Antibody variants against a bacterial nucleotidyltransferase domain

The surface covered by this antibody Fv lay on a bacterial polymerase beta nucleotidyltransferase domain-containing protein. It was made up of helices that mixed hydrophobic and charged side chains, together with neighbouring loops that offered polar side chains and exposed backbone. All structures and binding outcomes described here were computed, not measured.

Target sequence: MKKDYIKYWKEHQQRLKREGAVLSEMAMGDAKKIAHFLRENYRCGDVYLIGSLLDRERFSASSDIDLVVKGLPKQKYFSMLAEIRDITQFSVDVIPYEDANKLMREVVEKEGICLCVARRQVRITGQ

Starting antibody: VH: EVQLVQSGAEVKKPGASVKVSCKASGYIFLGFRMHWVRQAPGQGLEWIGGIRTLRGPPFYRRKFQGRVTMTADTSTSTVYMELSSLRSEDTAVYYCARLDLGRGRALDYWGQGTLVTVSS VL: DVQVTQSPSSLSASVGDRVTITCRSSQSLRFYPGIYRLSWYLHKPGKAPQLLIYEASNRFSGVPDRFSGSGSGTDFTLTISSLQPEDFATYYCQQSRRSPLTFGQGTKVEIK

The predicted pose of the binder on its target:
């Protein structure tokens, strides 16, 4: 009983770790697709990734994709959110950069990753 | 290999409910949505709705709103569709299908189908 | 709702023939440049539907290369370059750009 319980929990934790790694990779791919979609369809400027996806070991099924977007047309905000739901399984929080307070802008500048695709020089990693 | 295995055929009377199960295997269950499609005799394919396996509400076609409930049990990788207040026109084969957001929301793998017969 | 309409509703063809099925959408299916949310399925009686083409032109895993998809915007085509005996079936297009997801009425391909 105790031996079987310990084995079950060890295998369970290993499975959760493998699933979490796959989910974080999917979420990162989705974040890049969202950034591309926003630039192409909403003519946004830079899209920054912040939050828990930056630390993939902490990313889980309950985590959000957190984005800060420059130049988003505010009158299209809710329709944009609806379209994003068709790109990703994950919850997405989109913050217009122009509405961000000083603290959030500092977070973007210090920790944010620009999901900016450099023209003609983007290396496509496999799959 | 990806597999979706549905529960067996059902015979129901008008006014009853039916609950069809769809057990998934061979992939990360939480990475994909599950949708339901039916085909009545002599008819084409009709989308019913879908459910997120992560967070968020299900989404149902308007004609089924109020009669259909979709749920997921992530511990068993199983999705359920319950259709209530059954009518004879609900006689159909019901399919679960995996929706792949990475492939343009295509329904890439399908269950074998569940025949639901509604007769008085 | 976005309607998709297939043409023809049915056809008869011989093994080896080139078969073309069209699908027209009431609205653009463009997700972003070059990417259209239109899929094609094969459905035989007594079996589950099978995905053939996703995003208008991409063959799904395991689909023979005699199947190809093309088109853009609102007009799409499925082509079977050399019809085989196992290809008699009903074919459906489906848009996934907007909810509700909608299927065409189907095209029945009968082998002569």
């Amino acid at each position: 009983m105790k031996k079987d319980y310990i084995k079950y929990w060890k295998e369970h934790q290993q499975r959760l770790k493998r699933e979490g790694a796959v989910l974080s990779e999917m979420a990162m791919g989705d974040a890049k697709k969202i950034a591309h979609f926003l630039r192409e369809n909403y003519r946004c400027g830079d899209v920054y990734l912040i939050g828990s996806l930056l630390d993939r070991e902490r990313f889980s099924a309950s985590s959000d994709i957190d984005l800060v977007v420059k130049g988003l047309p505010k009158q299209k905000y809710f329709s944009m959110l609806a379209e994003i739901r068709d790109i990703t399984q994950f919850s997405v929080d989109v913050i217009p950069y122009e509405d961000a307070n000083k603290l959030m802008r500092e977070v973007v500048e210090k920790e944010g990753i620009c999901l900016c695709v450099a023209r003609r020089q983007v290396r496509i990693t496999g799959q | 290999e990806v597999q979706l295995v549905q529960s067996g055929a059902e015979v129901k009377k008008p006014g009853a409910s039916v609950k069809v199960s769809c057990k998934a295997s061979g992939y990360i269950f939480l990475g994909f949505r599950m949708h339901w499609v039916r085909q009545a005799p002599g008819q084409g394919l009709e989308w019913i709705g879908g459910i997120r396996t992560l967070r968020g509400p299900p989404f149902y076609r308007r004609k089924f709103q109020g009669r259909v409930t979709m749920t997921a049990d992530t511990s068993t990788s199983t999705v359920y569709m319950e259709l209530s207040s059954l009518r004879s026109e609900d006689t159909a084969v019901y399919y679960c299908a995996r929706l792949d957001l990475g492939r343009g929301r295509a329904l890439d793998y399908w269950g074998q189908g569940t025949l639901v017969t509604v007769s008085s | 709702d976005v309607q998709v309409t297939q043409s023809p509703s049915s056809l008869s063809a011989s093994v080896g023939d080139r078969v073309t099925i069209t699908c027209r959408s009431s609205q653009s299916l463009r997700f972003y440049p070059g990417i259209y949310r239109l899929s094609w399925y094969l459905h035989k009686p007594g079996k589950a539907p099978q995905l053939l083409i996703y995003e208008a032109s991409n063959r799904f895993s395991g689909v023979p290369d005699r199947f190809s998809g093309s088109g853009s915007g609102t007009d799409f085509t499925l082509t079977i370059s050399s019809l085989q005996p196992e290809d008699f079936a009903t074919y459906y297009c489906q848009q996934s750009r907007r909810s509700p997801l909608t299927f065409g009425q189907g095209t029945k391909v009968e082998i002569k």

Numbering is sequential along each chain and follows no antibody scheme. Binder residues are marked heavy or light, and unmarked residues belong to the target. Each mutant was built on and compared with the template, meaning the best design up to that point.

All told, the heavy L101K mutant was predicted to bind more weakly than the starting template. The CDR-H3 leucine had rested against D86, I87, T88 and Q89. With lysine the antibody could not be placed reliably, so its new contacts were unknown. A long, charged side chain may have been costly to shield from water here. The replacement was dropped.

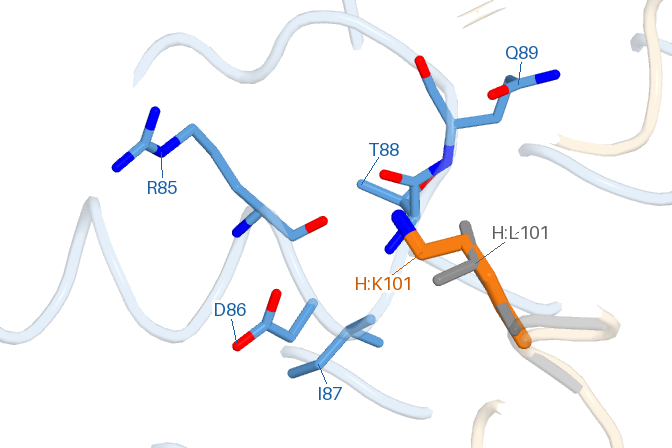
Heavy L101K laid onto the template's pose near target R85 to Q89, with the old side chain gray, the new one orange and target residues blue. Throughout, dashed lines are the polar contacts of just the one model drawn; some don't hold up in repeat predictions, and the text doesn't count them.

Against the target, the light F31I form was predicted to perform worse than the template. In CDR-L1, the phenylalanine had lain against F37 and I87 while its backbone hydrogen-bonded to N41. The mutant gave no dependable complex and was set aside. Isoleucine is also hydrophobic, but its shorter, branched shape probably could not span this patch as the ring did.

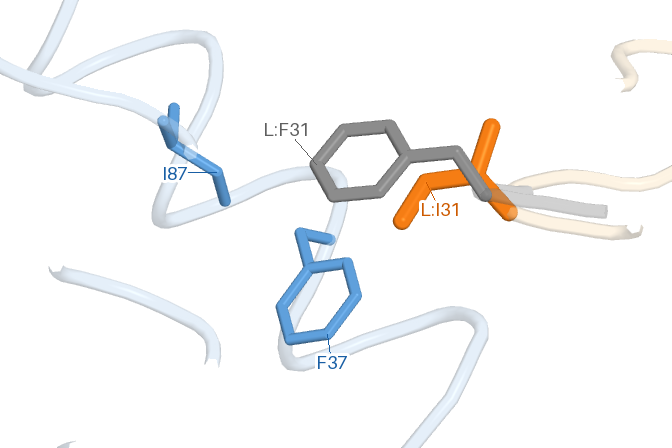
Light F31I beside target F37 and I87.

Bearing the light Y32V replacement, the binder was computed to bind more strongly. The CDR-L1 tyrosine had touched only H36, whereas valine met H36, F37 and E40. Elsewhere, heavy I28 added contacts with E19 and L23. The compact side chain may have let the loop settle closer to the helix. This mutant became the template.

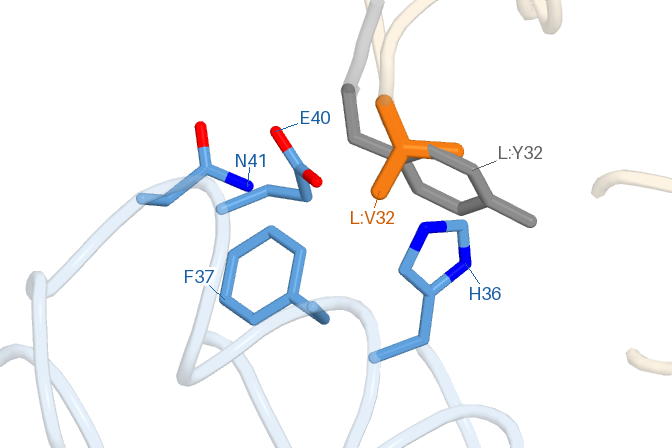
Light Y32V beside target H36, F37, E40 and N41.

The modelled affinity of heavy L30W/G31S was lower than the template's. Locally, both CDR-H1 replacements added contact: tryptophan reached L23 and kept the backbone hydrogen bond to Q89, and serine pressed on M26, which glycine had only grazed. However, heavy I28 lost E19 and L23, and heavy F32 lost M26. The added bulk may have displaced these neighbours, though neither replacement could be blamed alone. The pair was not kept.

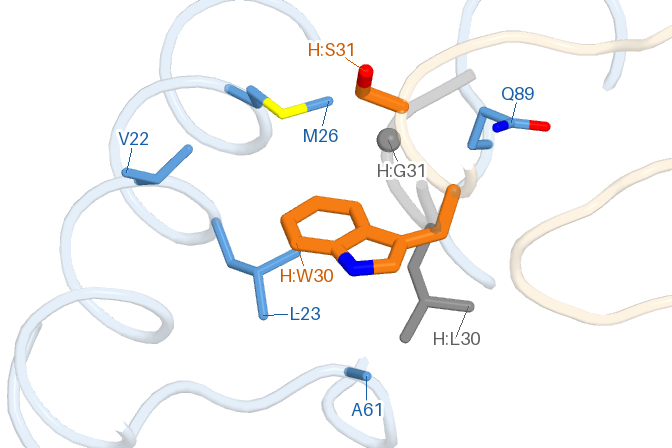
Heavy L30W/G31S among target V22, L23, M26, A61 and Q89.

With heavy F32I/light F31Y included, the binder was expected to fall far short of the template, and no reliable pose emerged. Heavy F32 in CDR-H1 had touched M26 and bonded to Q89 through its backbone, while light F31 had covered F37 and I87. Removing one ring and adding a polar hydroxyl to the other could have disturbed either hydrophobic contact, or both. The template stood.

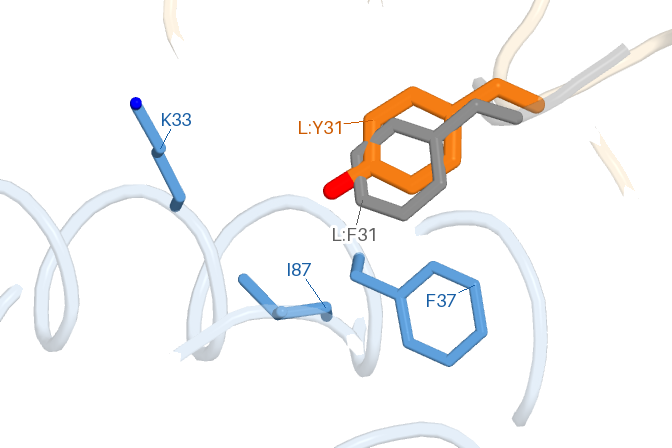
Light F31Y beside target K33, F37 and I87.

The predicted effect of heavy G102N was to leave binding about the same. The CDR-H3 glycine had hydrogen-bonded to K33 through its backbone, and asparagine also bonded to that lysine. K33 gained a backbone bond from heavy L101 and contact with light F31, but heavy I28 lost E19 and L23, and heavy L101 lost D86. The gains and losses appeared to cancel, and glycine stayed.

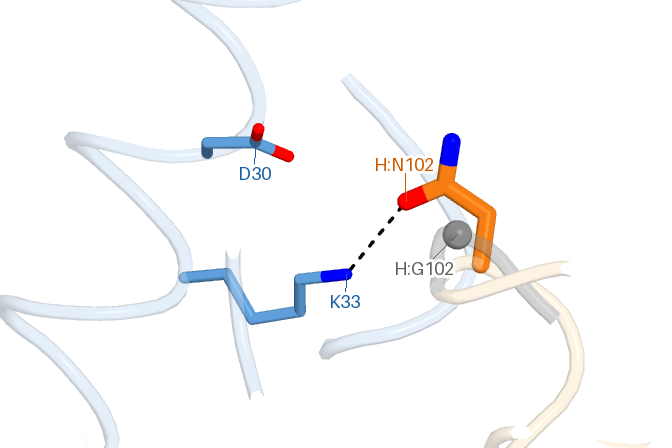
Heavy G102N beside target D30 and K33.

All told, heavy R33K/G102H was predicted to bind much as the template did. Lysine in CDR-H1 preserved arginine's hydrogen bond to the R85 backbone and leaned on Q89, while histidine bonded to D30 in place of glycine's link to target K33. Heavy R52 and heavy T53 gained bonds to Q89, but heavy F32 lost its own. This looked like an even exchange, and neither replacement was carried forward.

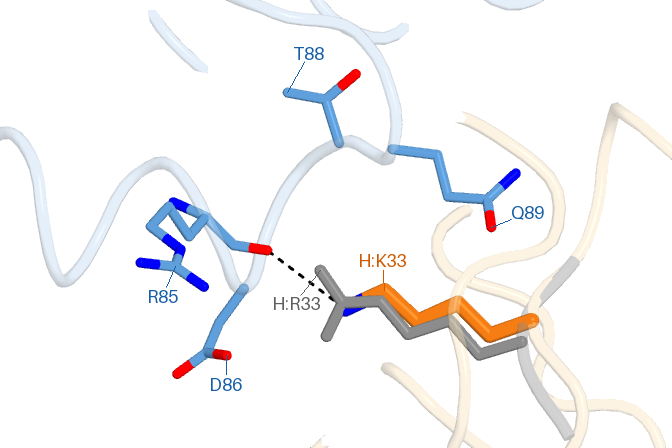
Heavy R33K beside target R85, D86, T88 and Q89.

Against the target, heavy R52F/light R98N was computed to perform worse than the template. Heavy R52 in CDR-H2 had only brushed R85 and Q89, whereas light R98 in CDR-L3 had formed a salt bridge with E83. Neither new side chain held a lasting contact. The missing charge pair was a plausible cause, although the phenylalanine may also have contributed. Both were discarded.

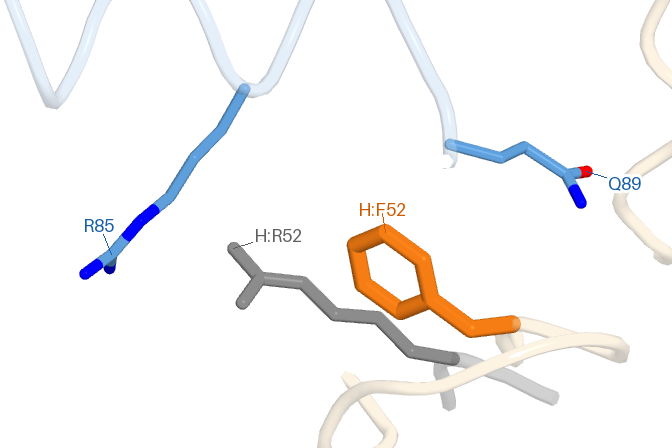
Heavy R52F near target R85 and Q89.

Bearing light F31I/R98N, the binder was predicted to bind far less strongly, and its position on the target was uncertain. The pair removed both the ring over F37 and I87 and an arginine paired with E83. The drop exceeded that for light F31I alone, suggesting that the salt bridge mattered, though the template had changed between the two comparisons. The pair was rejected.

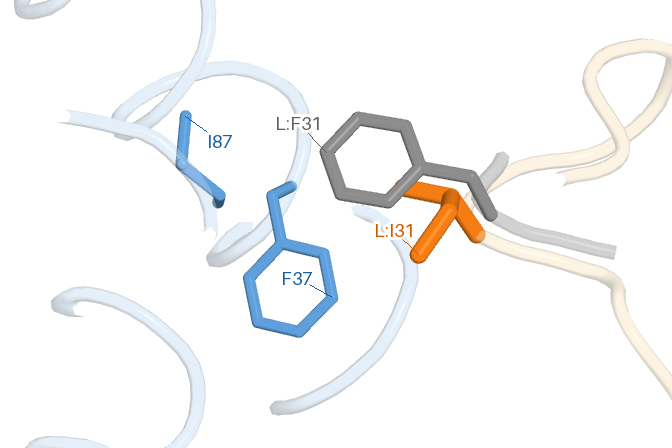
Light F31I next to target F37 and I87.

For light F31Y/V32S, modelled affinity was far below the template's. These adjacent CDR-L1 residues had together covered H36, F37, E40 and I87. Each replacement brought a hydroxyl to a site previously served by a nonpolar side chain, and burying such groups without partners is costly. With no trustworthy complex, this remained an inference. The template was retained.

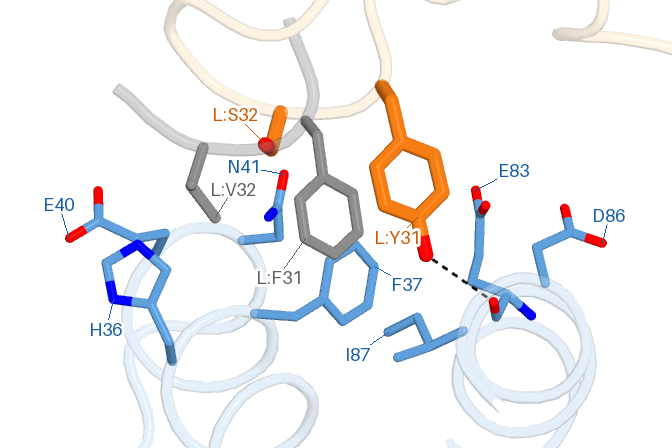
Light F31Y/V32S with target H36, F37, E40, N41 and I87.

With heavy L101T included, the binder was expected to track the template closely. Threonine touched only T88, where leucine had spanned D86 to Q89. Heavy L30 gained A61, while heavy F32 lost its bond to Q89 and heavy L54 lost Q89 and F90. The contacts did not explain why these losses cost so little. The position seemed to tolerate a small neutral residue better than lysine, but leucine stayed.

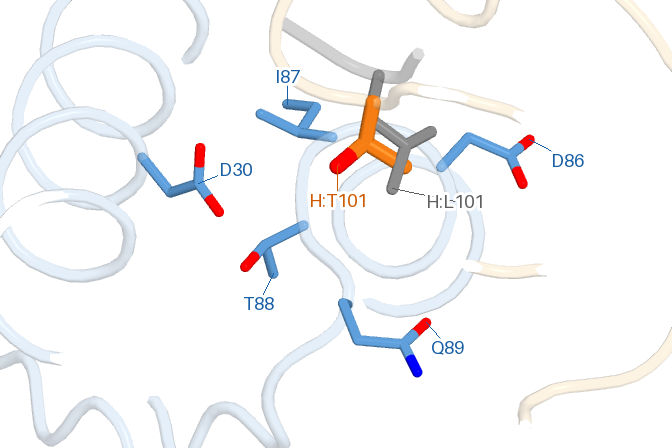
Heavy L101T near target D30 and D86 to Q89.

The computed effect of heavy G31E/light R30Y was a large reduction in binding. The CDR-H1 glycine had sat at the edge of M26 and Q89, and the CDR-L1 arginine had hydrogen-bonded to N41. The mutant could not be positioned with confidence. Glutamate may have crowded a tight spot, or tyrosine may have broken the bond to N41. Neither was kept.

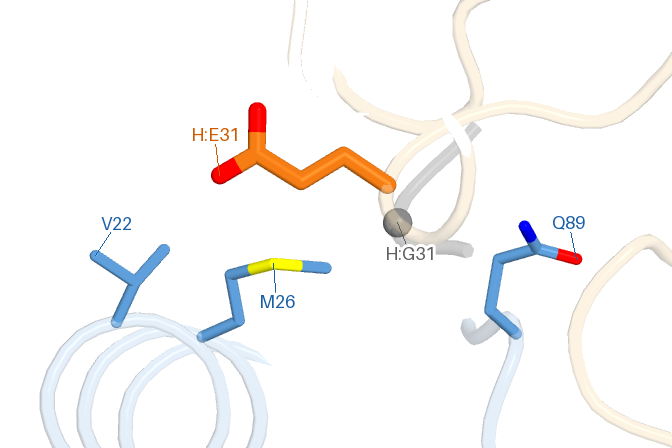
Heavy G31E near target V22, M26 and Q89.

All told, heavy I28D was predicted to bind far more weakly. The CDR-H1 isoleucine had nestled against E19, V22 and L23 on one helix. Aspartate yielded no reliable complex, and its charge presumably suited neither the hydrophobic pair nor the similarly charged E19. Isoleucine remained in the template.

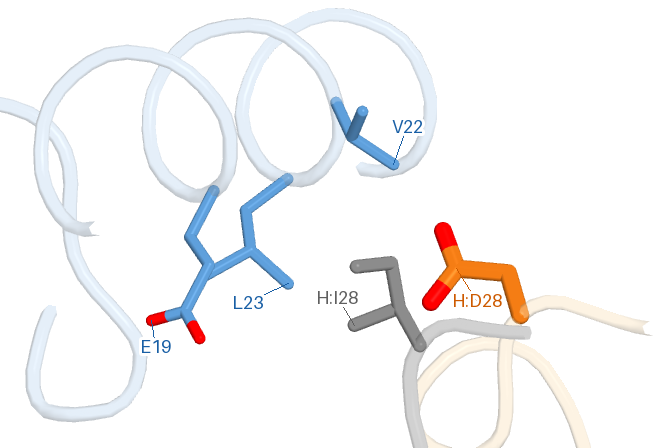
Heavy I28D beside target E19, V22 and L23.

Against the target, heavy R105N was predicted to perform better than the template. The CDR-H3 arginine had lain against D86 and formed a salt bridge with it, whereas asparagine hydrogen-bonded to the D86 backbone. Heavy L101 and light F31 gained contacts with K33. Meanwhile heavy L101 and light R37 lost theirs with D86, and heavy G102 lost its bond to K33. The contacts alone did not account for the gain, but a short neutral side chain may have fitted more easily in this arginine-rich binding site. This mutant became the template.

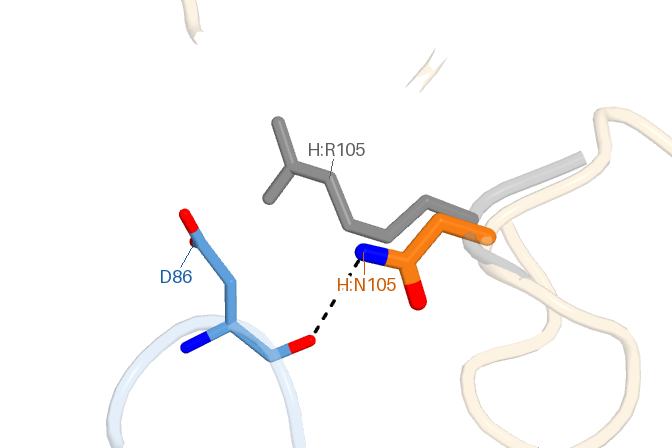
Heavy R105N beside target D86.

Bearing heavy R52N, the binder was computed to bind more strongly than the template. Arginine had made only glancing contact with Q89 and the similarly charged R85. Asparagine sat against Q89 and hydrogen-bonded to both its backbone and its side chain, and heavy R55 added packing against S91. Since phenylalanine had found no stable contact here, the benefit probably involved the amide's fit as well as any relief of repulsion. The replacement was carried forward.

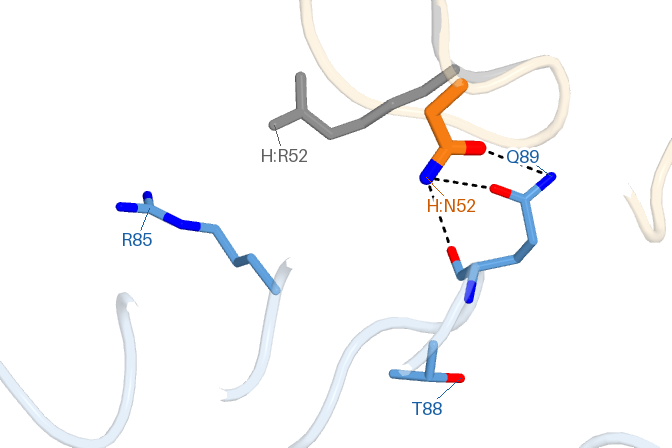
Heavy R52N beside target R85, T88 and Q89.

The modelled affinity of heavy I28F/light S99P was higher than the template's. Phenylalanine kept E19, V22 and L23 and extended to M26, while proline in CDR-L3 met D86, where serine had made no lasting contact. Heavy R55 gained a bond to the S63 backbone. In exchange, packing was lost between heavy F32 and M26, heavy R55 and S91, and heavy L101 and I87, and light R37 approached the positive K33. Broader nonpolar contact at either replaced position could have outweighed these costs, but their shares could not be separated. Both were kept.

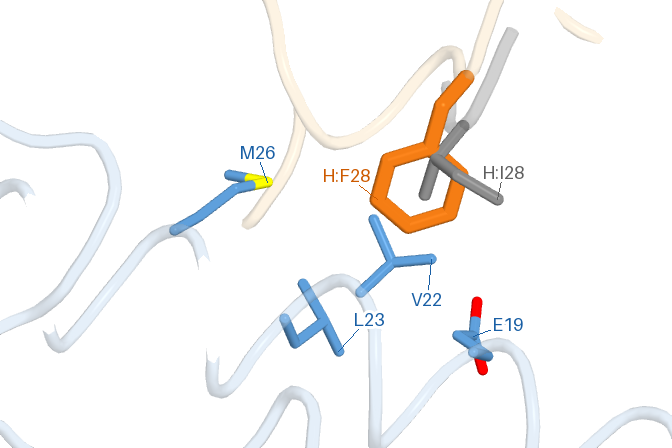
Heavy I28F beside target E19, V22, L23 and M26.

The best design overall combined heavy I28F/R52N/R105N with light Y32V/S99P. It was predicted to bind far better than the starting antibody, and its interface was modelled with confidence.

Final antibody: VH: EVQLVQSGAEVKKPGASVKVSCKASGYFFLGFRMHWVRQAPGQGLEWIGGINTLRGPPFYRRKFQGRVTMTADTSTSTVYMELSSLRSEDTAVYYCARLDLGRGNALDYWGQGTLVTVSS VL: DVQVTQSPSSLSASVGDRVTITCRSSQSLRFVPGIYRLSWYLHKPGKAPQLLIYEASNRFSGVPDRFSGSGSGTDFTLTISSLQPEDFATYYCQQSRRPPLTFGQGTKVEIK

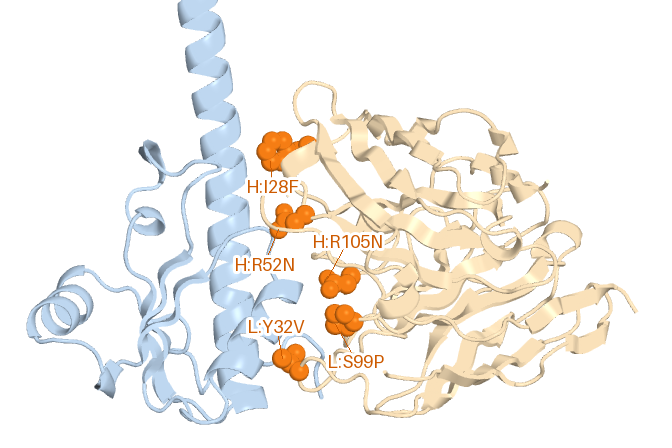
The whole final complex, with the target pale blue, the binder pale orange and side chains that differ from the start as orange spheres.

For this target, the predictions favored nonpolar side chains on two helical patches. Phenylalanine at heavy 28, tested only alongside proline at light 99, covered the face formed by E19, V22, L23 and M26. Phenylalanine at light 31 and a compact valine at light 32 covered the area around F37. Elsewhere they favored short, neutral hydrogen-bonding groups, with asparagine at heavy 52 for Q89 and at heavy 105 for the D86 backbone. Arginines remained where they met acids in the final model: heavy 33 with D86, heavy 55 with D64, and light 97 and 98 with E83. Heavy 102 tolerated substitution without benefit.

The predictions argued against aspartate at heavy 28, lysine at heavy 101 and isoleucine at light 31. On the less direct evidence of paired replacements, they also disfavored hydroxyls at light 31 and 32, added bulk or charge at heavy 30 and 31, and giving up the ring at heavy 32 or the arginines at light 30 and 98.